# Designing a minibinder for an amidohydrolase 3 domain-containing protein

The surface this binder covers runs from the target's N-terminal loop, across a nonpolar patch where strands meet a helix, to loops bearing arginines. The target is an amidohydrolase 3 domain-containing protein from a Gemmatimonadaceae bacterium, and the binder is a helical chain of 76 residues.

Target sequence: MTADVMPVTLVLVNGRIRTGDARRPVADAMIVSGERLALVASSAEVRKFAGADARVIDMRGAKVVAMPDPDGVLRRGARASFAVFAQTDESEKFRMIDGEILVDELS

Starting binder: SNENTMDFDEIEDLARKLADTPDVQRTFRPYVEALEELRAVPPGSAEAHHAEDRIGFAIDMMVEVRRAYRRRQAAQ

Folding the sequences together gives this model.
């Protein structure tokens, strides 16, 4: 009835993402939809899709590392599995596995 | 419900039929902007790949809108 009109959108912006994707090796934002990354791009590009009801998390310049393999690929269609480490002291501020939030110190 | 692809004319028709749906309106404008960028940049460039990703996401969103629309029609 309501679930399939649009995916629930979680948006993370202002990060430092090494994607592992030669076509776009660096990005600073992601859209998460379900268990997967729906878009990996710049914050400006991602914000064009965010509505007033989108949940937006500011990563505050933090480093994004793929999980479980840090050399994994973060691109459109990849599993939404990654961790976010603070720029200042490298503490873990956010962790997601297959779209499930396990650690959230950014909200 | 069995279609995995959608051409651009079909997307525009869907957008017009559901124009008062906020999620469709939010997706359609960035789709048009990305399509215009794709046409303006060299094929195979990094910029073309970036635009293609945005188009792909916008199409995925509109496919979900089409599935919802078809379910409403079938449920009457």
């Amino acid at each position: 009835m309501t679930a399939d009109v649009m995916p629930v959108t979680l948006v993370l912006v202002n990060g430092r993402i090494r994607t592992g994707d030669a076509r776009r090796p660096v990005a600073d934002a992601m859209i998460v939809s379900g268990e997967r990354l729906a878009l990996v791009a710049s914050s400006a590009e991602v914000r064009k899709f965010a509505g007033a009801d989108a949940r937006v998390i500011d990563m505050r310049g933090a480093k994004v590392v793929a999980m479980p393999d840090p050399d994994g690929v973060l691109r459109r269609g990849a599993r939404a599995s990654f961790a976010v480490f603070a720029q200042t002291d490298e503490s873990e501020k956010f962790r997601m596995i297959d779209g499930e939030i396990l650690v959230d110190e950014l909200s | 419900s069995n279609e995995n692809t959608m051409d651009f004319d079909e997307i525009e028709d869907l957008a017009r039929k559901l124009a008062d749906t906020p999620d469709v309106q939010r997706t359609f404008r960035p789709y048009v902007e990305a399509l215009e960028e794709l046409r303006a940049v060299p094929p195979g460039s990094a910029e073309a790949h970036h635009a293609e990703d945005r188009i792909g996401f916008a199409i995925d969103m509109m496919v979900e809108v089409r599935r919802a629309y078809r379910r409403r029609q079938a449920a009457q």

All structures and binding changes described here come from computation, and none has been observed experimentally. Every replacement is made in the binder, and each trial is built on and compared with the incumbent, the best design so far.

## Trial 1

What follows from R to M at position 26, in the binder's second helix?

Result: Predicted affinity falls sharply. R26 hydrogen bonds to the backbone of target F49 and lies against F49, A50 and G51. Methionine keeps much of the length but cannot donate that bond, which may be why the variant has no reliable placement on the target.

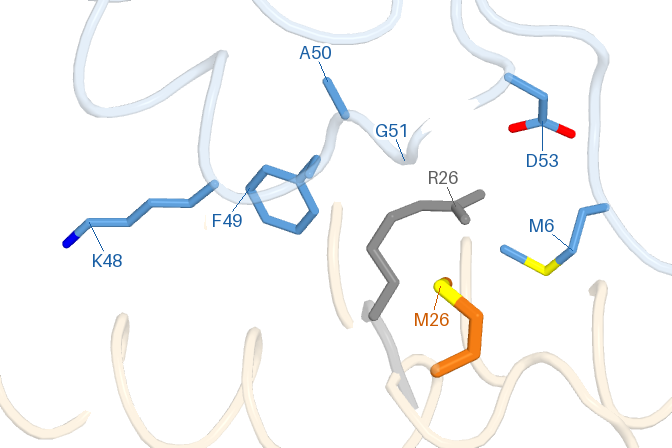
R to M at position 26, overlaid on the earlier pose near target F49, A50 and G51, with the old side chain gray, the new one orange and target residues blue. These views use one predicted model apiece and draw its polar contacts as dashes; the text counts only contacts that most of the models share.

## Trial 2

How does D to N at position 23, in the second helix, affect the design?

Result: The replacement is predicted to boost binding, and the variant becomes the incumbent. D23 rests on target M6, whereas N23 reaches T2 as well. Binder T21 also gains contact with T2, and binder R72 meets target M1 and forms a salt bridge with D4, although binder D53 slips away from target R76. A neutral amide may sit more comfortably than a carboxylate beside this partly nonpolar loop.

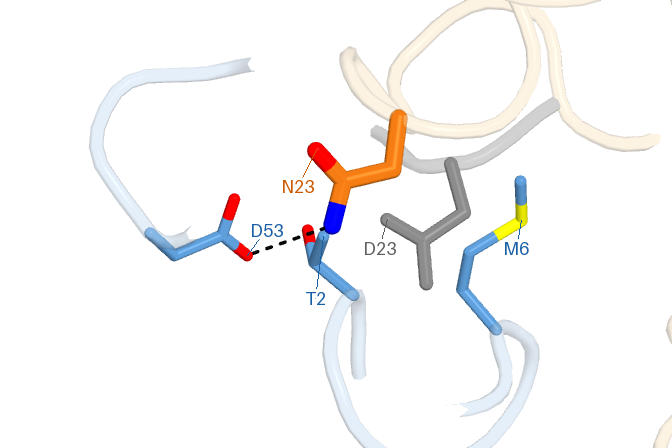
D to N at position 23, with target T2, M6 and D53.

## Trial 3

What happens with R to M at position 72, in the third helix?

Result: This is predicted to be strongly deleterious. R72 touches target M1 and pairs with D4, while the methionine variant cannot be placed with confidence. Losing the positive charge opposite D4 is a plausible cause.

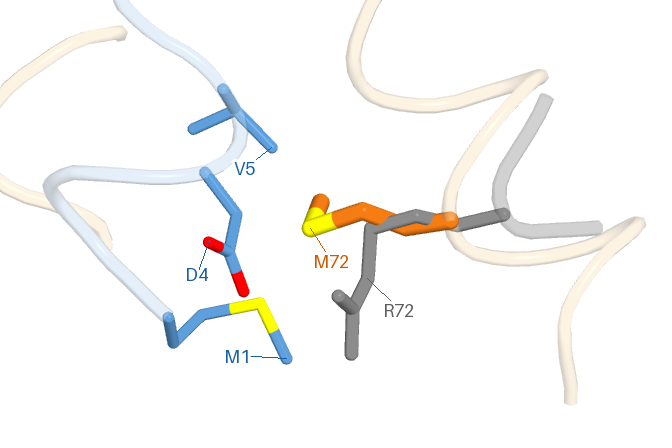
R to M at position 72, overlaid on the earlier pose beside target M1, D4 and V5.

## Trial 4

What is the joint effect of P to Y at position 22, A to K at position 46 and D to Y at position 53?

Result: Together they are expected to reduce affinity greatly. The original residues only graze the target: P22 at T2, A46 at R23, and D53 at L39 and R76. No dependable complex emerges with the larger side chains. Crowding or repulsion between lysine and target R23 could contribute, but the effects cannot be separated.

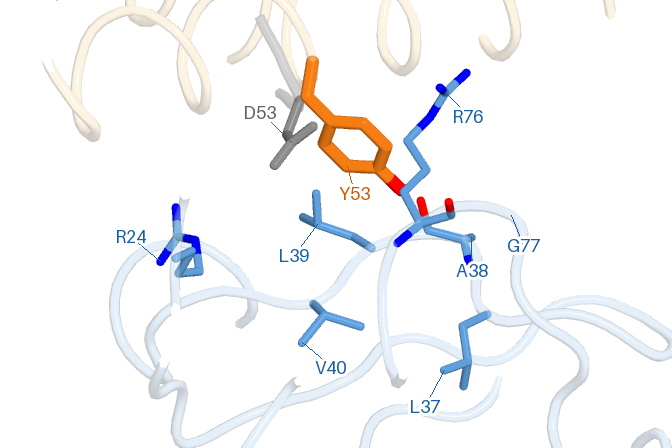
D to Y at position 53, overlaid on the earlier pose near target R24, L39 and R76.

## Trial 5

How does the design fare with H to Q at position 49, in the third helix?

Result: Predicted affinity falls. H49 lies against target R23, which Q49 merely brushes. Binder E64 also loses contact with target P7, and binder R72 with M1. The flat histidine ring probably offers the arginine a better resting surface than a flexible amide does.

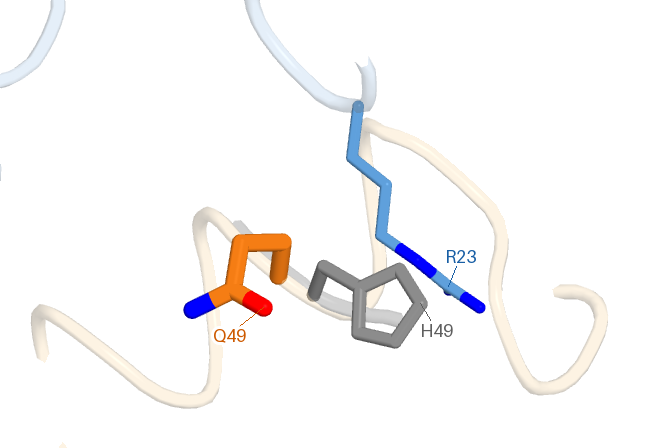
H to Q at position 49, beside target R23.

## Trial 6

What does F to R at position 57, in the third helix, do?

Result: It is predicted to diminish binding severely. F57 nestles among target I31, A38 and L39 in the strands and F49 in the helix. With arginine, the binding arrangement becomes uncertain, consistent with the cost of pushing a charge into a nonpolar patch.

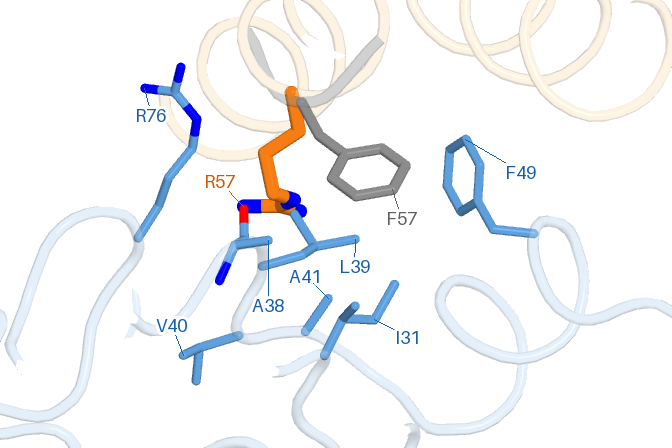
F to R at position 57, overlaid on the earlier pose among target I31, A38, L39 and F49.

## Trial 7

And what about F to I at position 57?

Result: A large drop in affinity is predicted. Isoleucine is hydrophobic, yet the variant finds no convincing fit. Its shorter, branched side chain probably cannot span target I31, A38, L39 and F49 as the ring does.

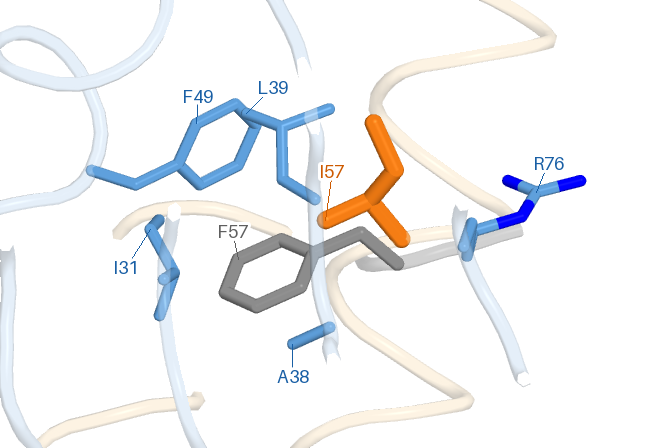
F to I at position 57, with target I31, A38, L39 and F49.

## Trial 8

What comes of R to H at position 72?

Result: The replacement is expected to reduce affinity substantially, and the binder's position is left in doubt. Histidine is shorter than arginine and mostly uncharged at neutral pH. Like methionine, it seems a poor substitute for a long cation that reaches target M1 and D4.

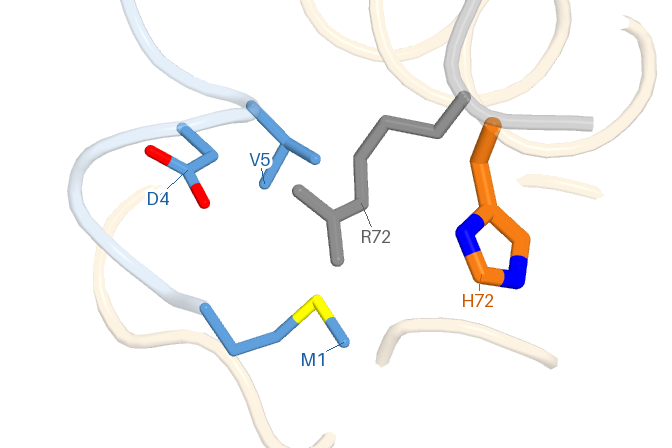
R to H at position 72, overlaid on the earlier pose near target M1, D4 and V5.

## Trial 9

How do E to S at position 33, H to Q at position 50 and D to V at position 53 perform together?

Result: Predicted affinity falls steeply. In the incumbent, E33 forms a salt bridge with target K48, H50 rests on R24, and binder D53 skims L39 and R76. The variant yields no trustworthy complex. Removing acids that face a basic surface may matter, though no single replacement can be blamed.

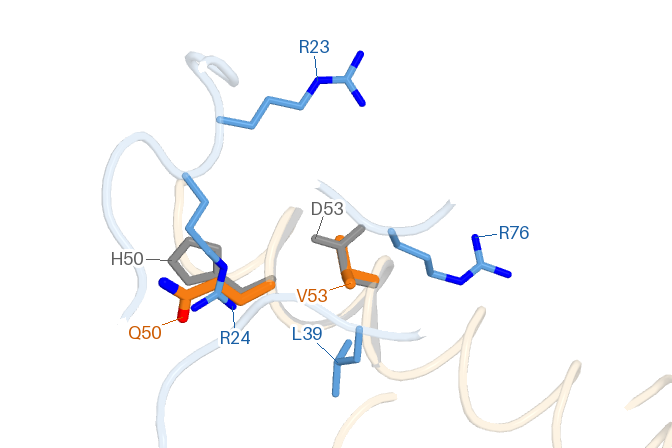
H to Q at position 50 and D to V at position 53, overlaid on the earlier pose near target R23, R24, L39 and R76.

## Trial 10

What is the effect of A to S at position 46, in the third helix?

Result: This is predicted to be beneficial, making the variant the incumbent. A46 has only a glancing contact with target R23, and S46 has no persistent partner on the target. Binder E64 also loses its contact with target P7. These contacts do not explain the gain.

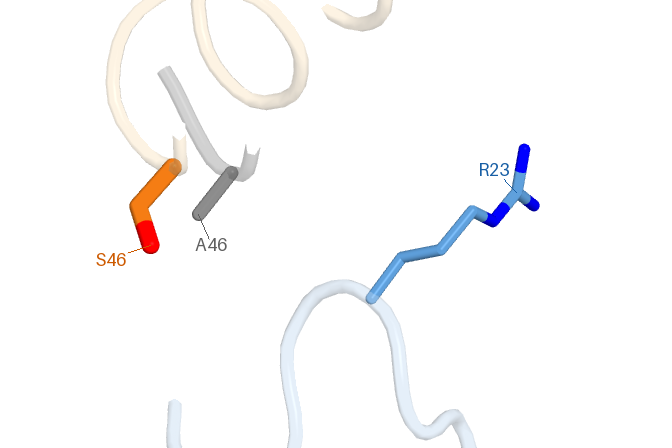
A to S at position 46, near target R23.

## Trial 11

What follows from F to L at position 57?

Result: Leucine is predicted to be highly deleterious. F57 now touches target V8 along with I31, A38, L39 and F49, whereas the variant has no well-defined binding mode. Taken with isoleucine, this suggests that the patch needs a broad, flat ring as well as hydrophobicity.

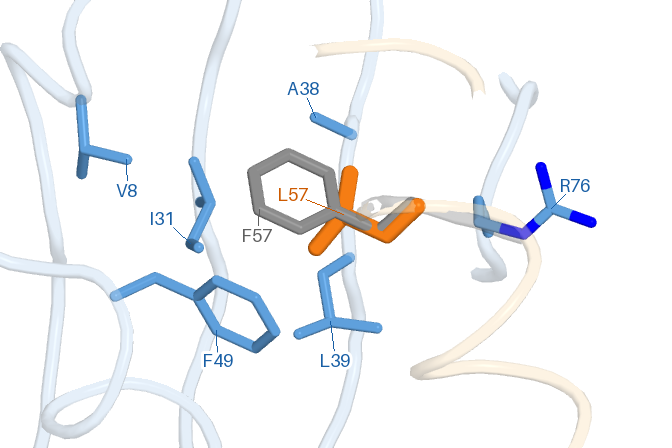
F to L at position 57, overlaid on the earlier pose among target V8, I31, A38, L39 and F49.

## Trial 12

What happens when R to E at position 26 accompanies P to D at position 30 and D to E at position 60?

Result: The set is predicted to diminish binding greatly, with no secure placement. In the incumbent, R26 touches target G51 and pairs with target D53, P30 lies on K48 and F49, and D60 pairs with R76. The replacements reverse a charge, put an acid by an aromatic ring and lengthen a salt-bridging side chain. Any of these could be responsible.

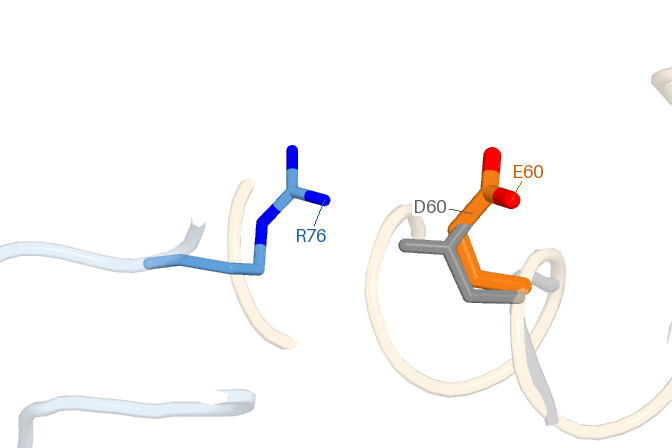
D to E at position 60, overlaid on the earlier pose beside target R76.

## Trial 13

How does the binder respond to N to Q at position 23, E to Q at position 33 and R to E at position 72?

Result: Predicted affinity drops markedly. Beforehand, N23 touches target P7, E33 pairs with K48, and R72 engages M1 and D4. Afterward, the interface cannot be modelled reliably. Glutamate would be expected to repel target D4, but this trial does not isolate that effect.

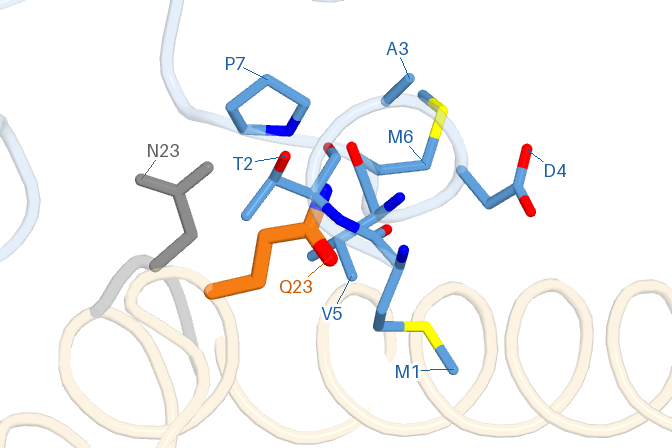
N to Q at position 23, overlaid on the earlier pose along target M1 to P7.

## Trial 14

What comes of combining R to K at position 26, G to L at position 56 and R to D at position 71?

Result: The combination is expected to reduce affinity sharply and gives no credible pose. R26 contacts target G51 and D53, while G56 lightly touches target R76 and R71 just reaches D4. Lysine has different hydrogen-bonding geometry, leucine adds bulk, and aspartate brings like charges together. Their individual costs remain unknown.

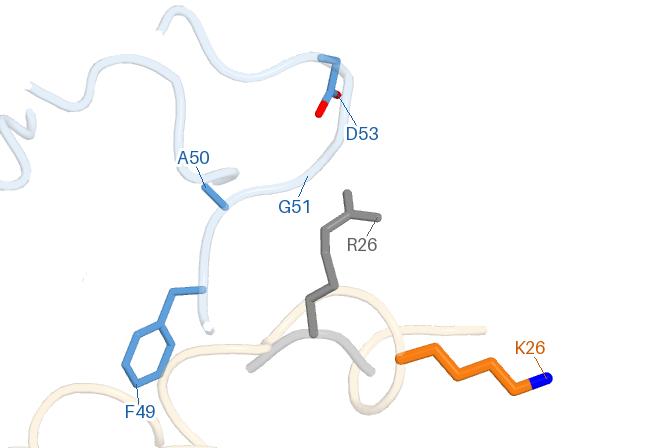
R to K at position 26, overlaid on the earlier pose near target F49, A50, G51 and D53.

## Trial 15

What does G to F at position 56, in the third helix, do?

Result: A heavy loss of affinity is predicted. G56 sits in faint contact with target R76, and the phenylalanine variant has no clear docking position. Glycine may leave room for that arginine, which forms a salt bridge with binder D60 one turn along the helix.

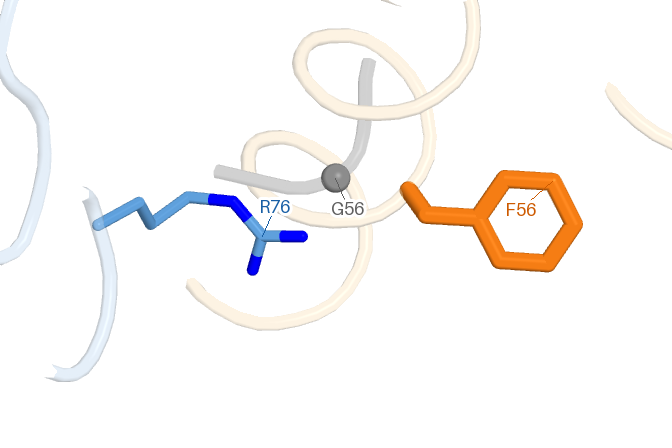
G to F at position 56, overlaid on the earlier pose next to target R76.

## Trial 16

How does N to Q at position 23 fare alone?

Result: It is predicted to be strongly deleterious. N23 lies against target P7, and the glutamine variant does not settle convincingly on the target. Both side chains are amides, so the extra length is the likely problem. This replacement alone could account for the outcome of trial 13.

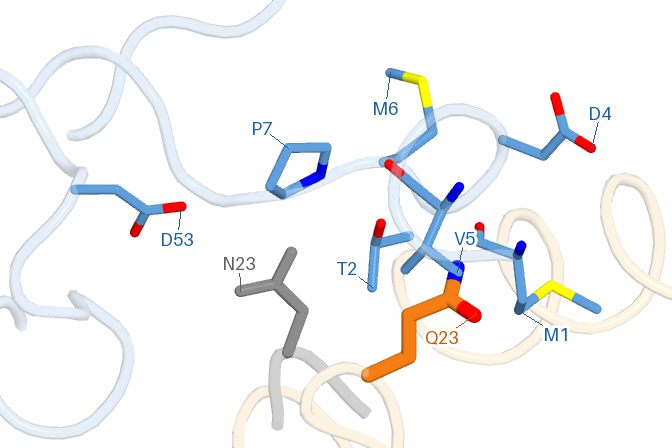
N to Q at position 23, overlaid on the earlier pose near target T2, M6, P7 and D53.

## Trial 17

What is the effect of F to Y at position 57?

Result: Predicted affinity rises, and this variant takes over as the incumbent. Y57 keeps the contacts with target I31, A38, L39 and F49, though not V8. Elsewhere, target R23 gains a hydrogen bond from binder H49 and a salt bridge with binder E52. Retaining the ring probably preserves the fit. The hydroxyl has no identified bonding partner, so its benefit may be indirect.

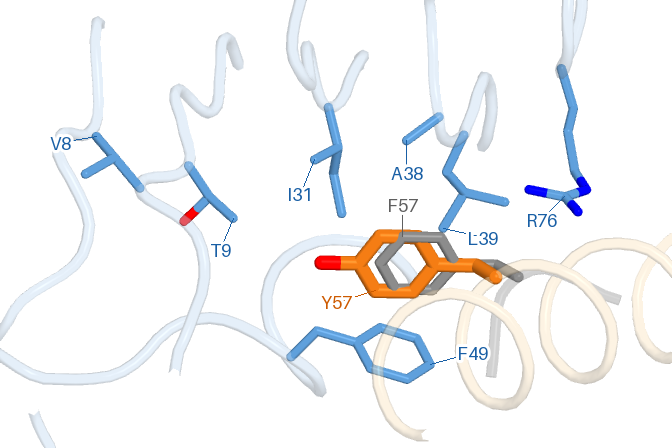
F to Y at position 57, among target V8, I31, A38, L39 and F49.

## Trial 18

What happens with T to N at position 21, in the loop before the second helix?

Result: The replacement is predicted to diminish binding considerably. N21 touches target T2 just as T21 does, but binder H49 and E52 lose their polar bonds to target R23. That distant loss may contribute, although the local contacts do not explain so large a decline.

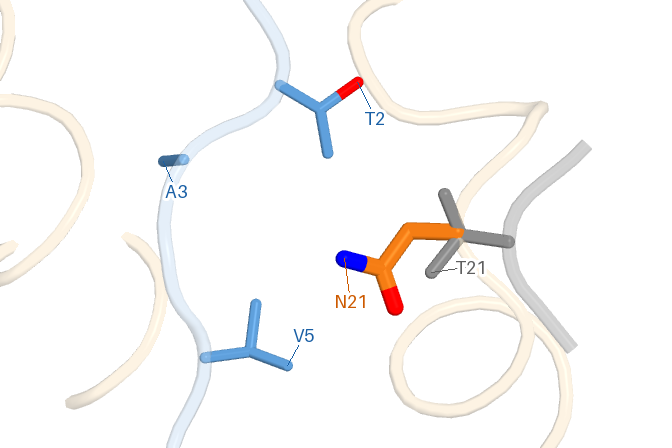
T to N at position 21, near target T2, A3 and V5.

## Trial 19

How does T to N at position 21 perform alongside P to V at position 30 and R to M at position 54?

Result: The combination is expected to enhance affinity and becomes the incumbent. N21 now hydrogen bonds to the backbone of target T2. V30 retains proline's contacts with target K48 and F49, and M54 still lies on E45 and F49, without arginine's salt bridge to E45. Binder R26 gains contact with target K48, F49 and A50, while binder E33 loses its salt bridge to K48.

The polar bonds to target R23 vanish here too, so they appear dispensable in this setting. Valine and methionine may improve the nonpolar fit around target F49, but neither is tested separately. Given trial 18, N21 evidently depends on one or both.

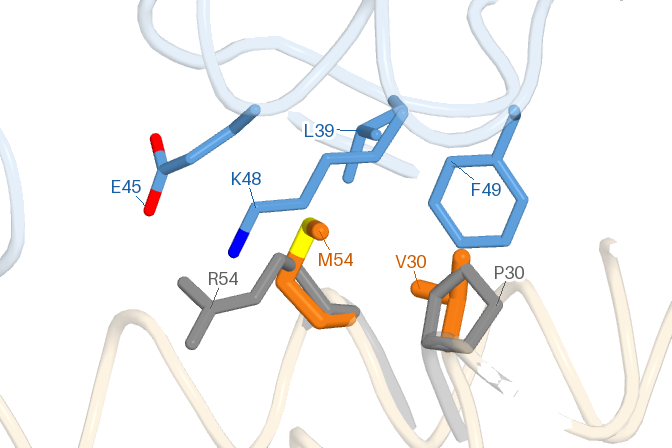
R to M at position 54 and P to V at position 30, around target L39, E45, K48 and F49.

## The final design

The variant from trial 19 is the best overall, with a confidently modelled interface and predicted binding far stronger than at the start. It carries N21, N23, V30, S46, M54 and Y57.

Final binder: SNENTMDFDEIEDLARKLADNPNVQRTFRVYVEALEELRAVPPGSSEAHHAEDMIGYAIDMMVEVRRAYRRRQAAQ

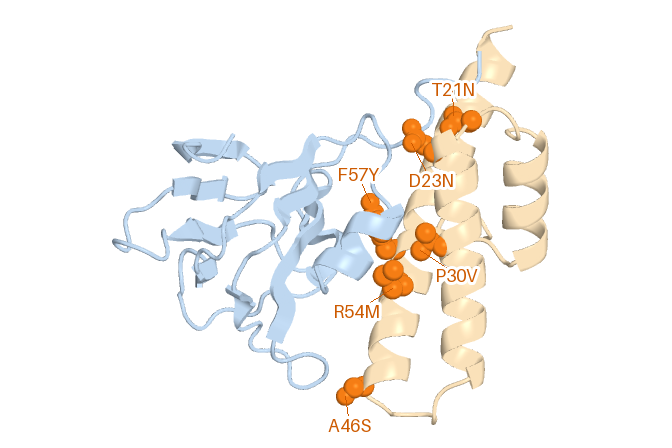
The final complex, with the target pale blue, the binder pale orange and side chains that differ from the start as orange spheres.

## What this target wants from a binder

At the center, the predictions favor an aromatic ring at binder position 57, preferably tyrosine, against target I31, A38, L39 and F49. Binder V30, M54, A58 and M61 give target F49 further nonpolar cover, with R26 alongside.

At the target's N-terminal loop, they favor asparagine at binder position 23 and arginine at position 72, while binder V65 and A68 cover target V5. Asparagine at position 21 is favored only in company with V30 and M54. Toward the target's arginines, the preferred design keeps H49 against R23, H50 against R24, and aspartates at positions 53 and 60 paired with R76. It also has serine at position 46, for reasons that are unclear.

The predictions argue against aliphatic or charged side chains at position 57, a bulky ring in place of G56, glutamine at position 23 or 49, and giving up the arginine at position 26 or 72.